Target, a transposase from Pseudomonadota (possibly a single domain of it): MRKSKFTDEQIAFALKQAELGISVEEVCRKMGISEATFYVWRKKYGGVGPSELRRLRQLEEENRKLKQIVADLSLDKAMLQRVVAKNL

Starting design, a 74-residue minibinder: MSDADRELVRLLVEAVEGGGDWSEALTSAFESHQRRNDVSDSQWNLMMRALSALQAAEEAGDDDLAETLRRALA

Computed backbone of the complex, before any changes:
Amino acid sequence: MRKSKFTDEQIAFALKQAELGISVEEVCRKMGISEATFYVWRKKYGGVGPSELRRLRQLEEENRKLKQIVADLSLDKAMLQRVVAKNL
Amino acid sequence: MSDADRELVRLLVEAVEGGGDWSEALTSAFESHQRRNDVSDSQWNLMMRALSALQAAEEAGDDDLAETLRRALA
């Protein structure tokens, strides 16, 4: 088992800072790592993993279902409003 | 500890008090601070300490994240 002196969250933070515009050279200096180590981290952590892809698909499906519910409720509301208006 | 460092500590503690995922909260707070100030090595190290402390707290089952940060970054 390979041991790292940094947590996964620390690694993710460093990769994010490089994405936001801090040069790779500067990130490596601040972390005390080589550029080779940084690129190993980017390959390992910078892509979308299976669990993250599964979560994205779940969220997209939940969003689709919520939009369908909102549409159904909006129709029900409009129908009820028409009933109320007729009874005025 | 500089005034800028103290302000970052306050922002990090405030971010975790807001709830939600602590890793995203800390990162977002740091990025907001970064836009207003140059990022010094001391502030980078404060962030490293914060991430390490909260990971350890999570593994230990400690749910008082704000107190963990205050203690770790004092």
């Amino acid at each position: 088992m390979r041991k790292s002196k940094f947590t996964d969250e620390q690694i993710a933070f460093a990769l994010k800072q490089a994405e936001l515009g801090i040069s790779v050279e500067e990130v490596c200096r601040k972390m005390g790592i080589s550029e080779a180590t940084f690129y190993v981290w980017r390959k390992k952590y910078g892509g979308v993993g299976p669990s993250e892809l599964r979560r994205l698909r779940q969220l997209e499906e939940e969003n689709r279902k919520l939009k369908q519910i909102v549409a159904d409720l909006s129709l029900d509301k409009a129908m009820l409003q028409r009933v109320v208006a007729k009874n005025l | 500890m500089s005034d800028a460092d103290r302000e970052l500590v306050r922002l990090l503690v405030e971010a975790v008090e807001g709830g939600g995922d602590w890793s995203e909260a800390l990162t977002s707070a740091f990025e907001s601070h970064q836009r207003r100030n140059d990022v010094s090595d001391s502030q980078w190290n404060l962030m490293m300490r914060a991430l390490s402390a909260l990971q350890a707290a999570e593994e230990a089952g400690d749910d008082d994240l704000a107190e963990t940060l205050r203690r770790a970054l004092a």

The site is a mostly helical surface, where the target's Phe13, Ala14, Val27 and Met31 form a hydrophobic patch bordered by Glu9, Gln10, Gln17, Arg29 and Lys30. The binder covers it with helices 2 and 3. All the complexes here are models, and the binding outcomes are predictions drawn from them, not measurements.

## Mutant 1

E31F replaces a helix 2 glutamate resting against the target's Leu20. W44I replaces the helix 3 tryptophan that spans the target's Phe13, Ala14, Gln17, Val27, Lys30 and Met31. The pair is predicted to impair binding severely, and the mutant cannot be placed reliably. Isoleucine probably covers too little of the patch, though the new phenylalanine may share the blame.

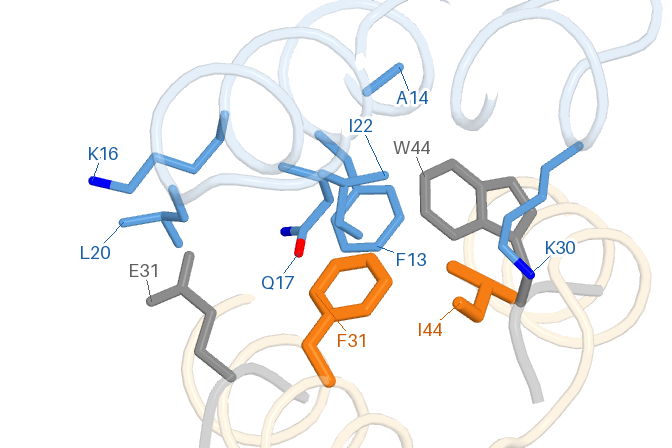
W44I and E31F near the target's Phe13, Gln17 and Leu20, with old side chains gray, new ones orange and target residues blue. These views use one predicted model apiece and draw its polar contacts as dashes; the description keeps to bonds found in a majority of the models.

## Mutant 2

Here the substitutions are S40T, M47G, S52A and L54V. Met47 lies against the target's Phe13, the serines graze its Lys30 and Gln10 respectively, and Leu54 has no steady partner. This scores far below the template, with no dependable pose. I suspect the glycine, which removes a hydrophobic contact and tends to loosen a helix.

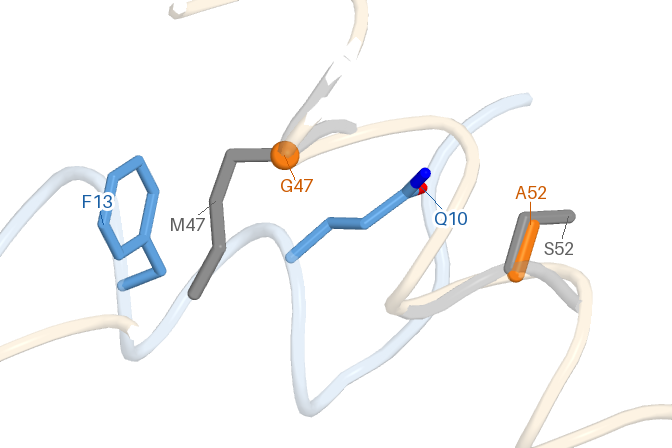
S52A and M47G beside the target's Gln10 and Phe13.

## Mutant 3

E31V, Q34D, L51V and S52T come together. Leu51 sits against the target's Glu9, Gln10 and Phe13, while Glu31 meets its Leu20, Gln34 brushes its Gln17 and Ser52 skims its Gln10. A much weaker binder is expected, and its position is uncertain. Valine has less reach than leucine, and the β-branched newcomers all suit helices poorly, so several causes are plausible.

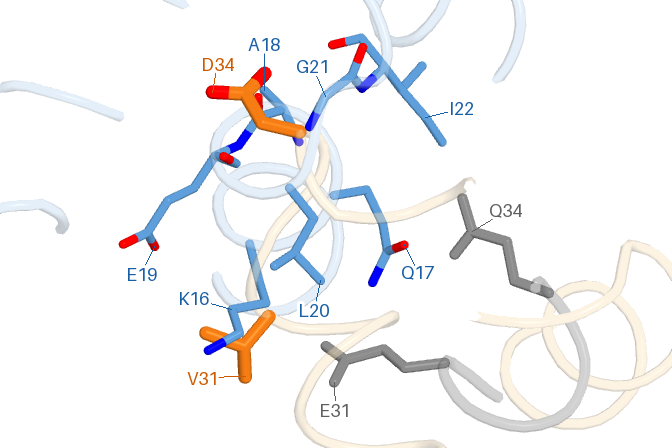
E31V and Q34D near the target's Lys16, Gln17 and Leu20.

## Mutant 4

This mutant carries G18A, S40T, Q55R and T68V. Gln55 in helix 3 touches the target's Thr7, Ser40 in the loop just reaches its Lys30, and Gly18 and Thr68 have no steady partners. The set is predicted to improve binding, and all four substitutions pass into the template.

Arg55 keeps the Thr7 contact and forms a salt bridge with the target's Glu9, although it also lies against the like-charged target Arg57. The other new residues behave much as their predecessors did. Elsewhere, the binder's Gln34 gains a hydrogen bond to the target's Gln17, and its Met48 trades the target's Phe13 for Phe6. The salt bridge is the likeliest source of the gain, but its effect is not isolated.

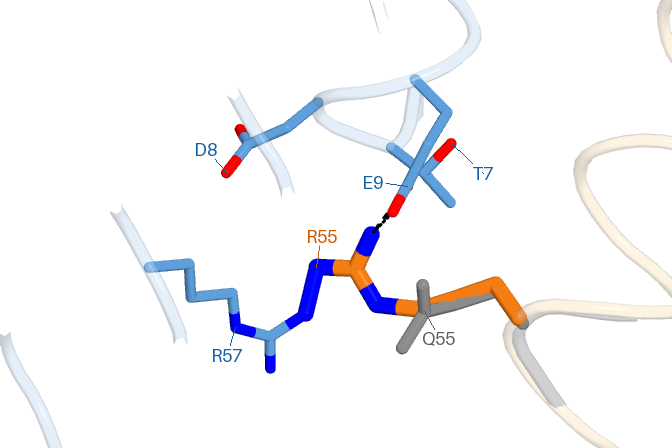
Q55R among the target's Thr7, Asp8, Glu9 and Arg57.

## Mutant 5

The substitutions are E31R, D41F, W44F and R55W. Asp41 forms salt bridges with the target's Arg29 and Lys30, and Arg55 with its Glu9; Trp44 covers the hydrophobic patch and Glu31 meets the target's Leu20. Together they are expected to hurt badly, and no trustworthy complex emerges. Aromatic rings cannot replace the charge pairs at either end of helix 3, and shrinking the central ring may add to the damage.

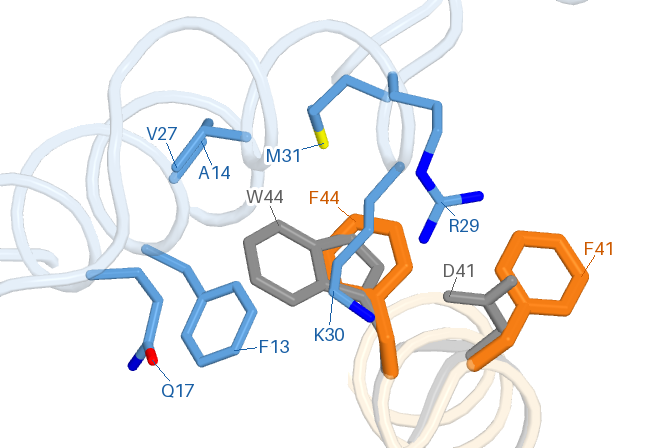
W44F and D41F by the target's Phe13, Arg29, Lys30 and Met31.

## Mutant 6

L12M in helix 1 and Q43A in helix 3 alter residues with no steady target contact. The mutant scores above the template and takes its place. Neither new side chain engages the target, but the binder's Val39 now meets the target's Ile22, while its Glu31 slips back from Leu20. These contacts do not really explain the gain. Alanine may steady helix 3, or methionine may adjust the binder's internal packing.

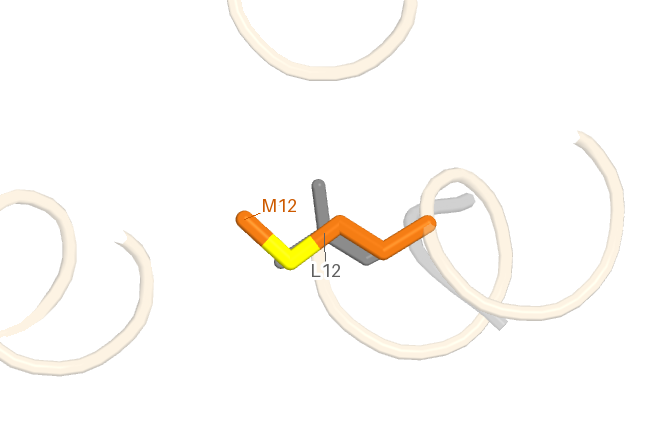
L12M, with no target residue close enough to draw.

## Mutant 7

E17R reverses a helix 1 charge that has no steady partner, and S52Q lengthens a side chain grazing the target's Gln10. Binding is predicted to be greatly impaired, with the pose left unresolved. The old contacts offer little explanation, though the reversal could disturb the binder's own electrostatics.

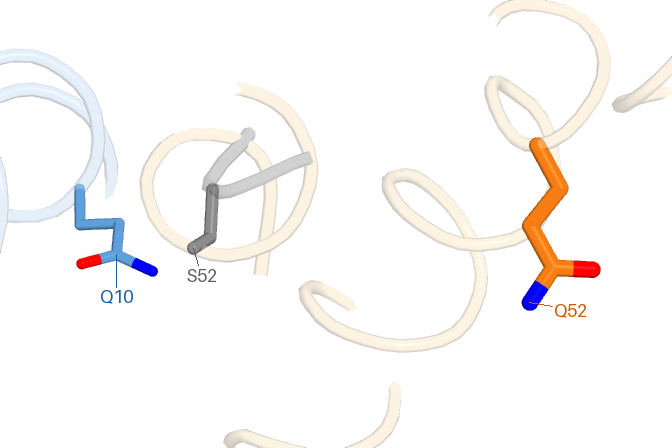
S52Q next to the target's Gln10.

## Mutant 8

Next come D21E, W22P, T27L and M47G. In the current template, Asp21 pairs with the target's Arg54, Trp22 lies against its Glu9 and Arg54, Thr27 brushes its Pro50, and Met47 meets its Phe13. The mutant scores far lower and finds no reliable placement. Proline and glycine both strip away contact surface and change backbone preferences, making them the natural suspects.

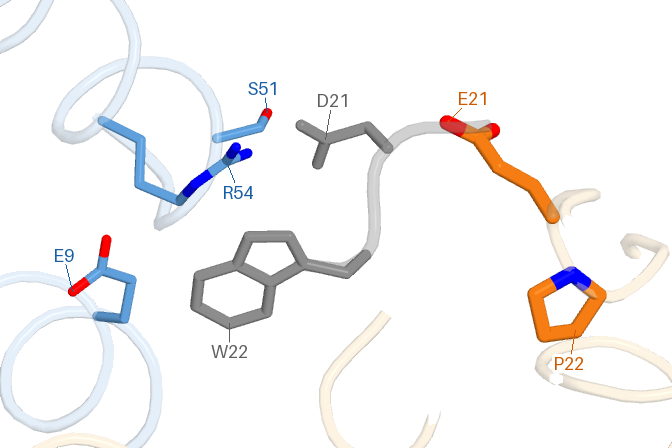
D21E and W22P near the target's Glu9, Ser51 and Arg54.

## Mutant 9

This set is E31N, Q34L, D41E and M48Q. Met48 nestles among the target's Phe6, Gln10 and Met31. Gln34 hydrogen-bonds to the target's Gln17, Asp41 bridges to its Arg29 and Lys30, and Glu31 skims its Lys16 and Leu20. The result is expected to be a far weaker binder, of uncertain orientation. Leucine cannot make that hydrogen bond, and glutamine puts an amide in a largely greasy spot; either could be costly.

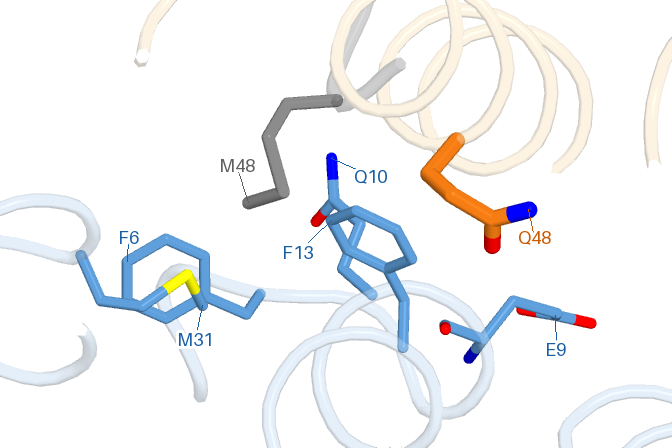
M48Q among the target's Phe6, Gln10, Phe13 and Met31.

## Mutant 10

F30L, E31D, M48A and R55Q all shorten side chains. Phe30 touches the target's Phe13, Glu31 grazes its Lys16 and Leu20, Met48 fills the space by its Phe6 and Met31, and Arg55 pairs with its Glu9. The combination is expected to hurt heavily, and the model gives no firm pose. Losing hydrophobic bulk along with a salt bridge is a plausible cause.

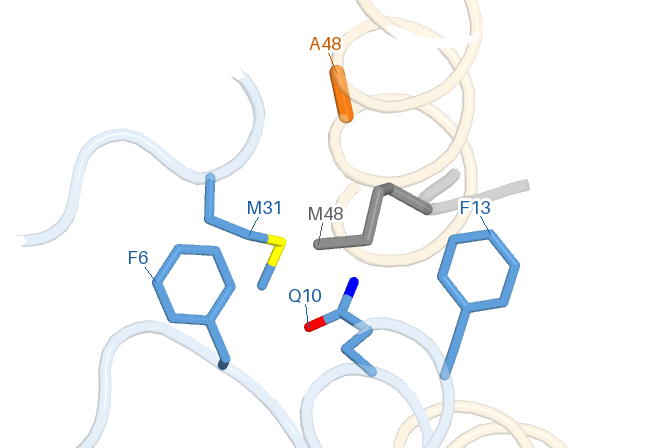
M48A facing the target's Phe6, Gln10, Phe13 and Met31.

## Mutant 11

E14R changes a helix 1 glutamate with no steady partner, and T27S trims a residue just touching the target's Pro50. This scores far below the template, without a credible docking position. The contacts do not account for it, but as in mutant 7, a helix 1 glutamate has become arginine.

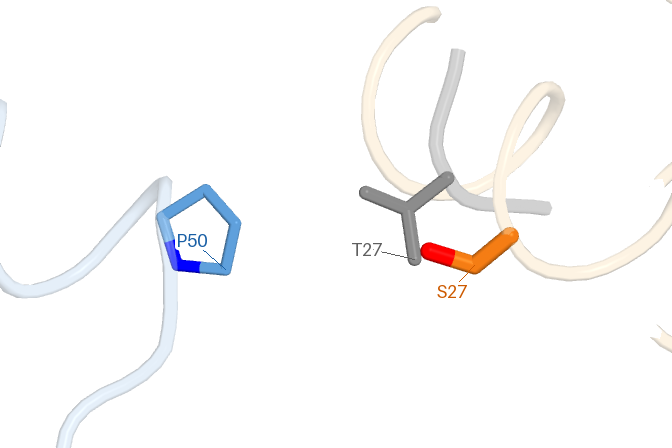
T27S beside the target's Pro50.

## Mutant 12

M47Y and L51F bring aromatic rings into helix 3. Both original residues touch the target's Phe13, and Leu51 also meets its Glu9 and Gln10. The prediction is sharply impaired binding, with no settled pose. Rigid rings may crowd a surface that aliphatic chains fit comfortably.

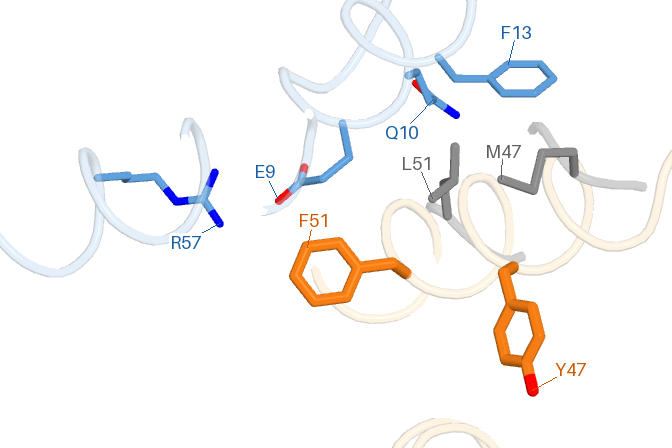
L51F and M47Y near the target's Glu9, Gln10 and Phe13.

## Mutant 13

V13I alters a helix 1 residue with no steady partner, and S52Q returns at the edge of the target's Gln10. The mutant scores about level with the template, which is kept. Gln52 still only grazes Gln10, and the binder's Arg55 loses its close charge approach to the target's Arg57, to no evident benefit. Since glutamine is tolerated here, E17R becomes the likelier cause of mutant 7's drop.

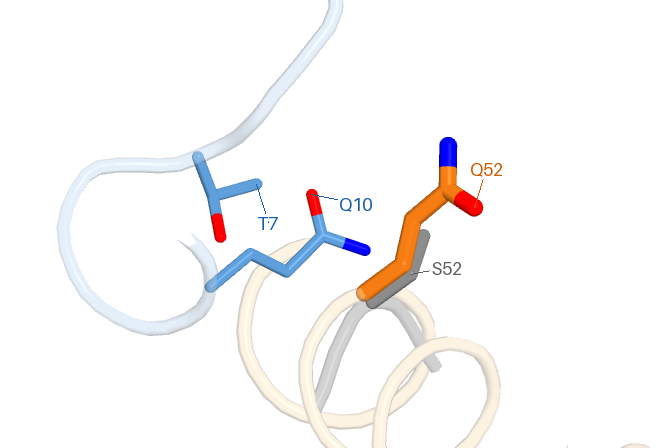
S52Q with the target's Thr7 and Gln10.

## Mutant 14

W22F shrinks the ring lying against the target's Glu9 and Arg54, while E31Y enlarges a residue skimming its Lys16 and Leu20. A much weaker binder is expected, and the complex is poorly defined. The broad indole may be needed to reach both partners, or tyrosine may fit badly at the rim.

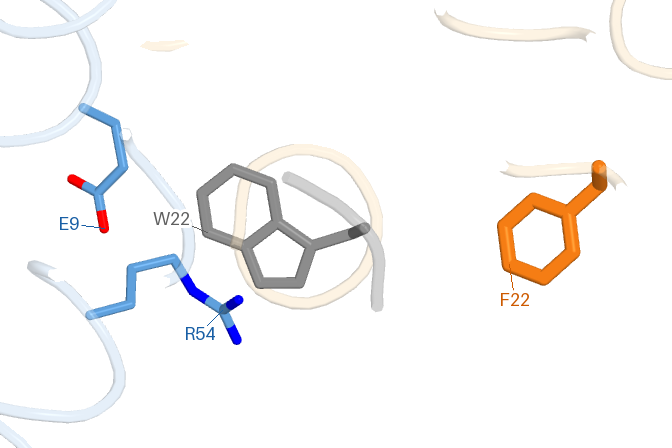
W22F near the target's Glu9 and Arg54.

## Mutant 15

D21F, S23N, F30L and R55K are combined. Asp21 forms a salt bridge with the target's Arg54, Ser23 sits against its Pro50 and Arg54, Phe30 meets its Phe13, and Arg55 pairs with its Glu9. These are predicted to impair binding greatly, leaving the pose in doubt. Lysine at least preserves a charge, so the lost aspartate or the smaller residue 30 may matter more.

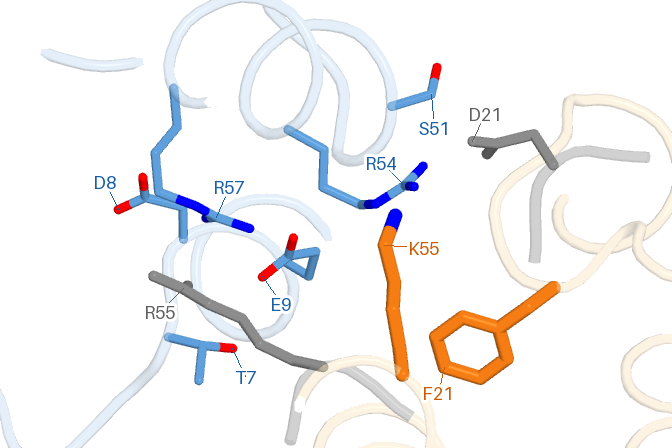
R55K and D21F around the target's Glu9, Arg54 and Arg57.

## Mutant 16

D41N neutralizes the partner of the target's Arg29 and Lys30, and L51F enlarges the residue against its Glu9, Gln10 and Phe13. The score falls far below the template's, and no placement is convincing. Asparagine keeps the shape but cannot form salt bridges. L51F also featured in mutant 12, however, so crowding is just as plausible.

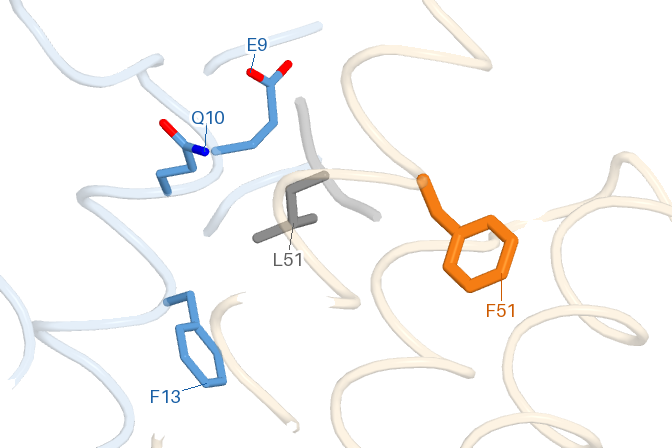
L51F against the target's Glu9, Gln10 and Phe13.

## Mutant 17

In helix 2, T27S trims the residue brushing the target's Pro50, and S32E adds a charge where there is no steady contact. The pair is expected to make little difference, and the template stands. Ser27 brushes Pro50 as threonine did, and Glu32 finds no partner. That tolerance points toward E14R as the problem in mutant 11.

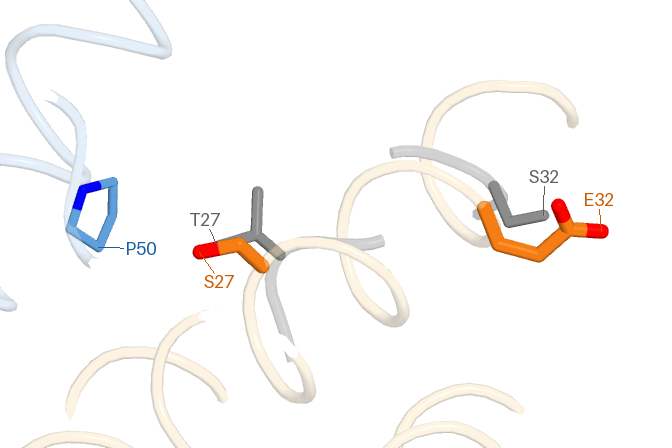
T27S and S32E, with the target's Pro50.

## Mutant 18

Here we have E24T, F30D, L51S and R55D. Glu24 touches the target's Ser51, Phe30 and Leu51 flank its Phe13, and Arg55 pairs with its Glu9. The set is expected to hurt severely and yields no dependable complex. Polar groups probably make poor neighbors for Phe13, and an aspartate at 55 could repel Glu9.

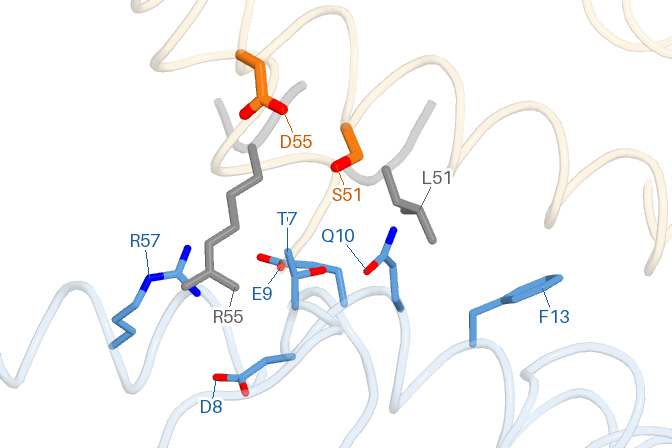
R55D and L51S near the target's Glu9, Phe13 and Arg57.

## Mutant 19

This mutant has W22Q, S23F, W44V and S52Q. Trp22 meets the target's Glu9 and Arg54, Ser23 its Pro50 and Arg54, and Ser52 the edge of its Gln10, while Trp44 spans the hydrophobic patch. It scores far below the template, with no clear binding position. Removing both tryptophans likely sacrifices too much surface, and phenylalanine may crowd the serine's place.

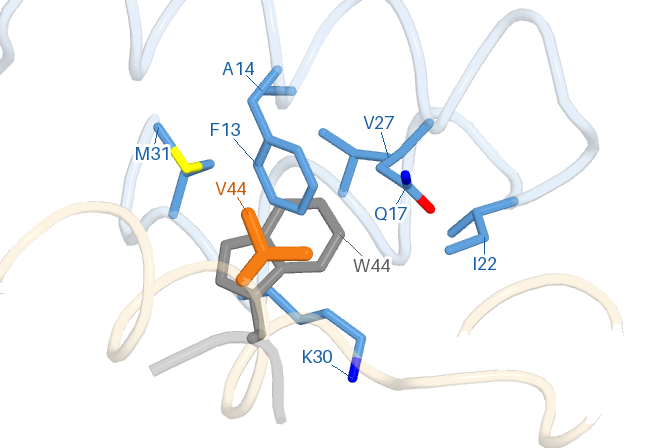
W44V facing the target's Phe13, Ala14, Val27 and Met31.

## What the target favors

The best design is mutant 6, which carries L12M, G18A, S40T, Q43A, Q55R and T68V. It is predicted to bind far better than the starting design, and its modeled interface is confident.

Final sequence: MSDADRELVRLMVEAVEAGGDWSEALTSAFESHQRRNDVTDSAWNLMMRALSALRAAEEAGDDDLAEVLRRALA

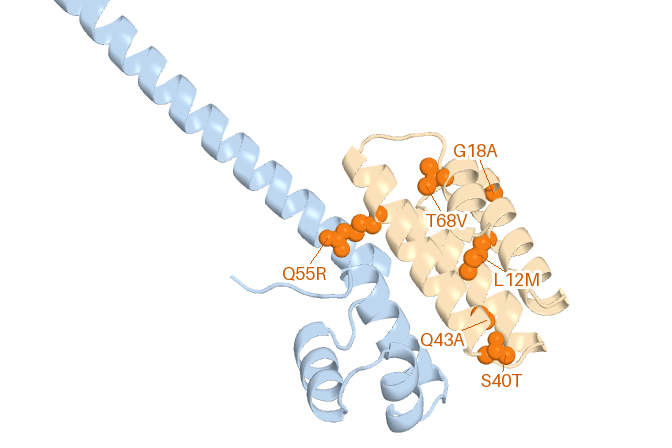
The final complex, with the target pale blue, the binder pale orange and side chains that differ from the start as orange spheres.

The predictions favor a hydrophobic center. The binder's Trp44 spreads across the patch, its Phe30, Met47 and Leu51 surround the target's Phe13, and its Met48 reaches the target's Phe6 and Met31. This suggests a large indole at 44, an aromatic ring at 30 and aliphatic chains at 47, 48 and 51.

Around that center, the models favor complementary charges: the binder's Asp41 for the target's Arg29 and Lys30, its Arg55 for the target's Glu9, and its Asp21 and Glu58 for the target's Arg54. Binder Trp22 and Ser23 also lie against that arginine, and binder Gln34 supplies a hydrogen bond to the target's Gln17.

The predictions argue against shrinking the central residues or making them polar, adding rings at 47 and 51, removing salt bridges, and turning the binder's Glu14 or Glu17 into arginine. Serine at 27 and glutamine at 52 appear tolerated. Every mutant changes several residues at once, so these preferences remain inferences for any single position.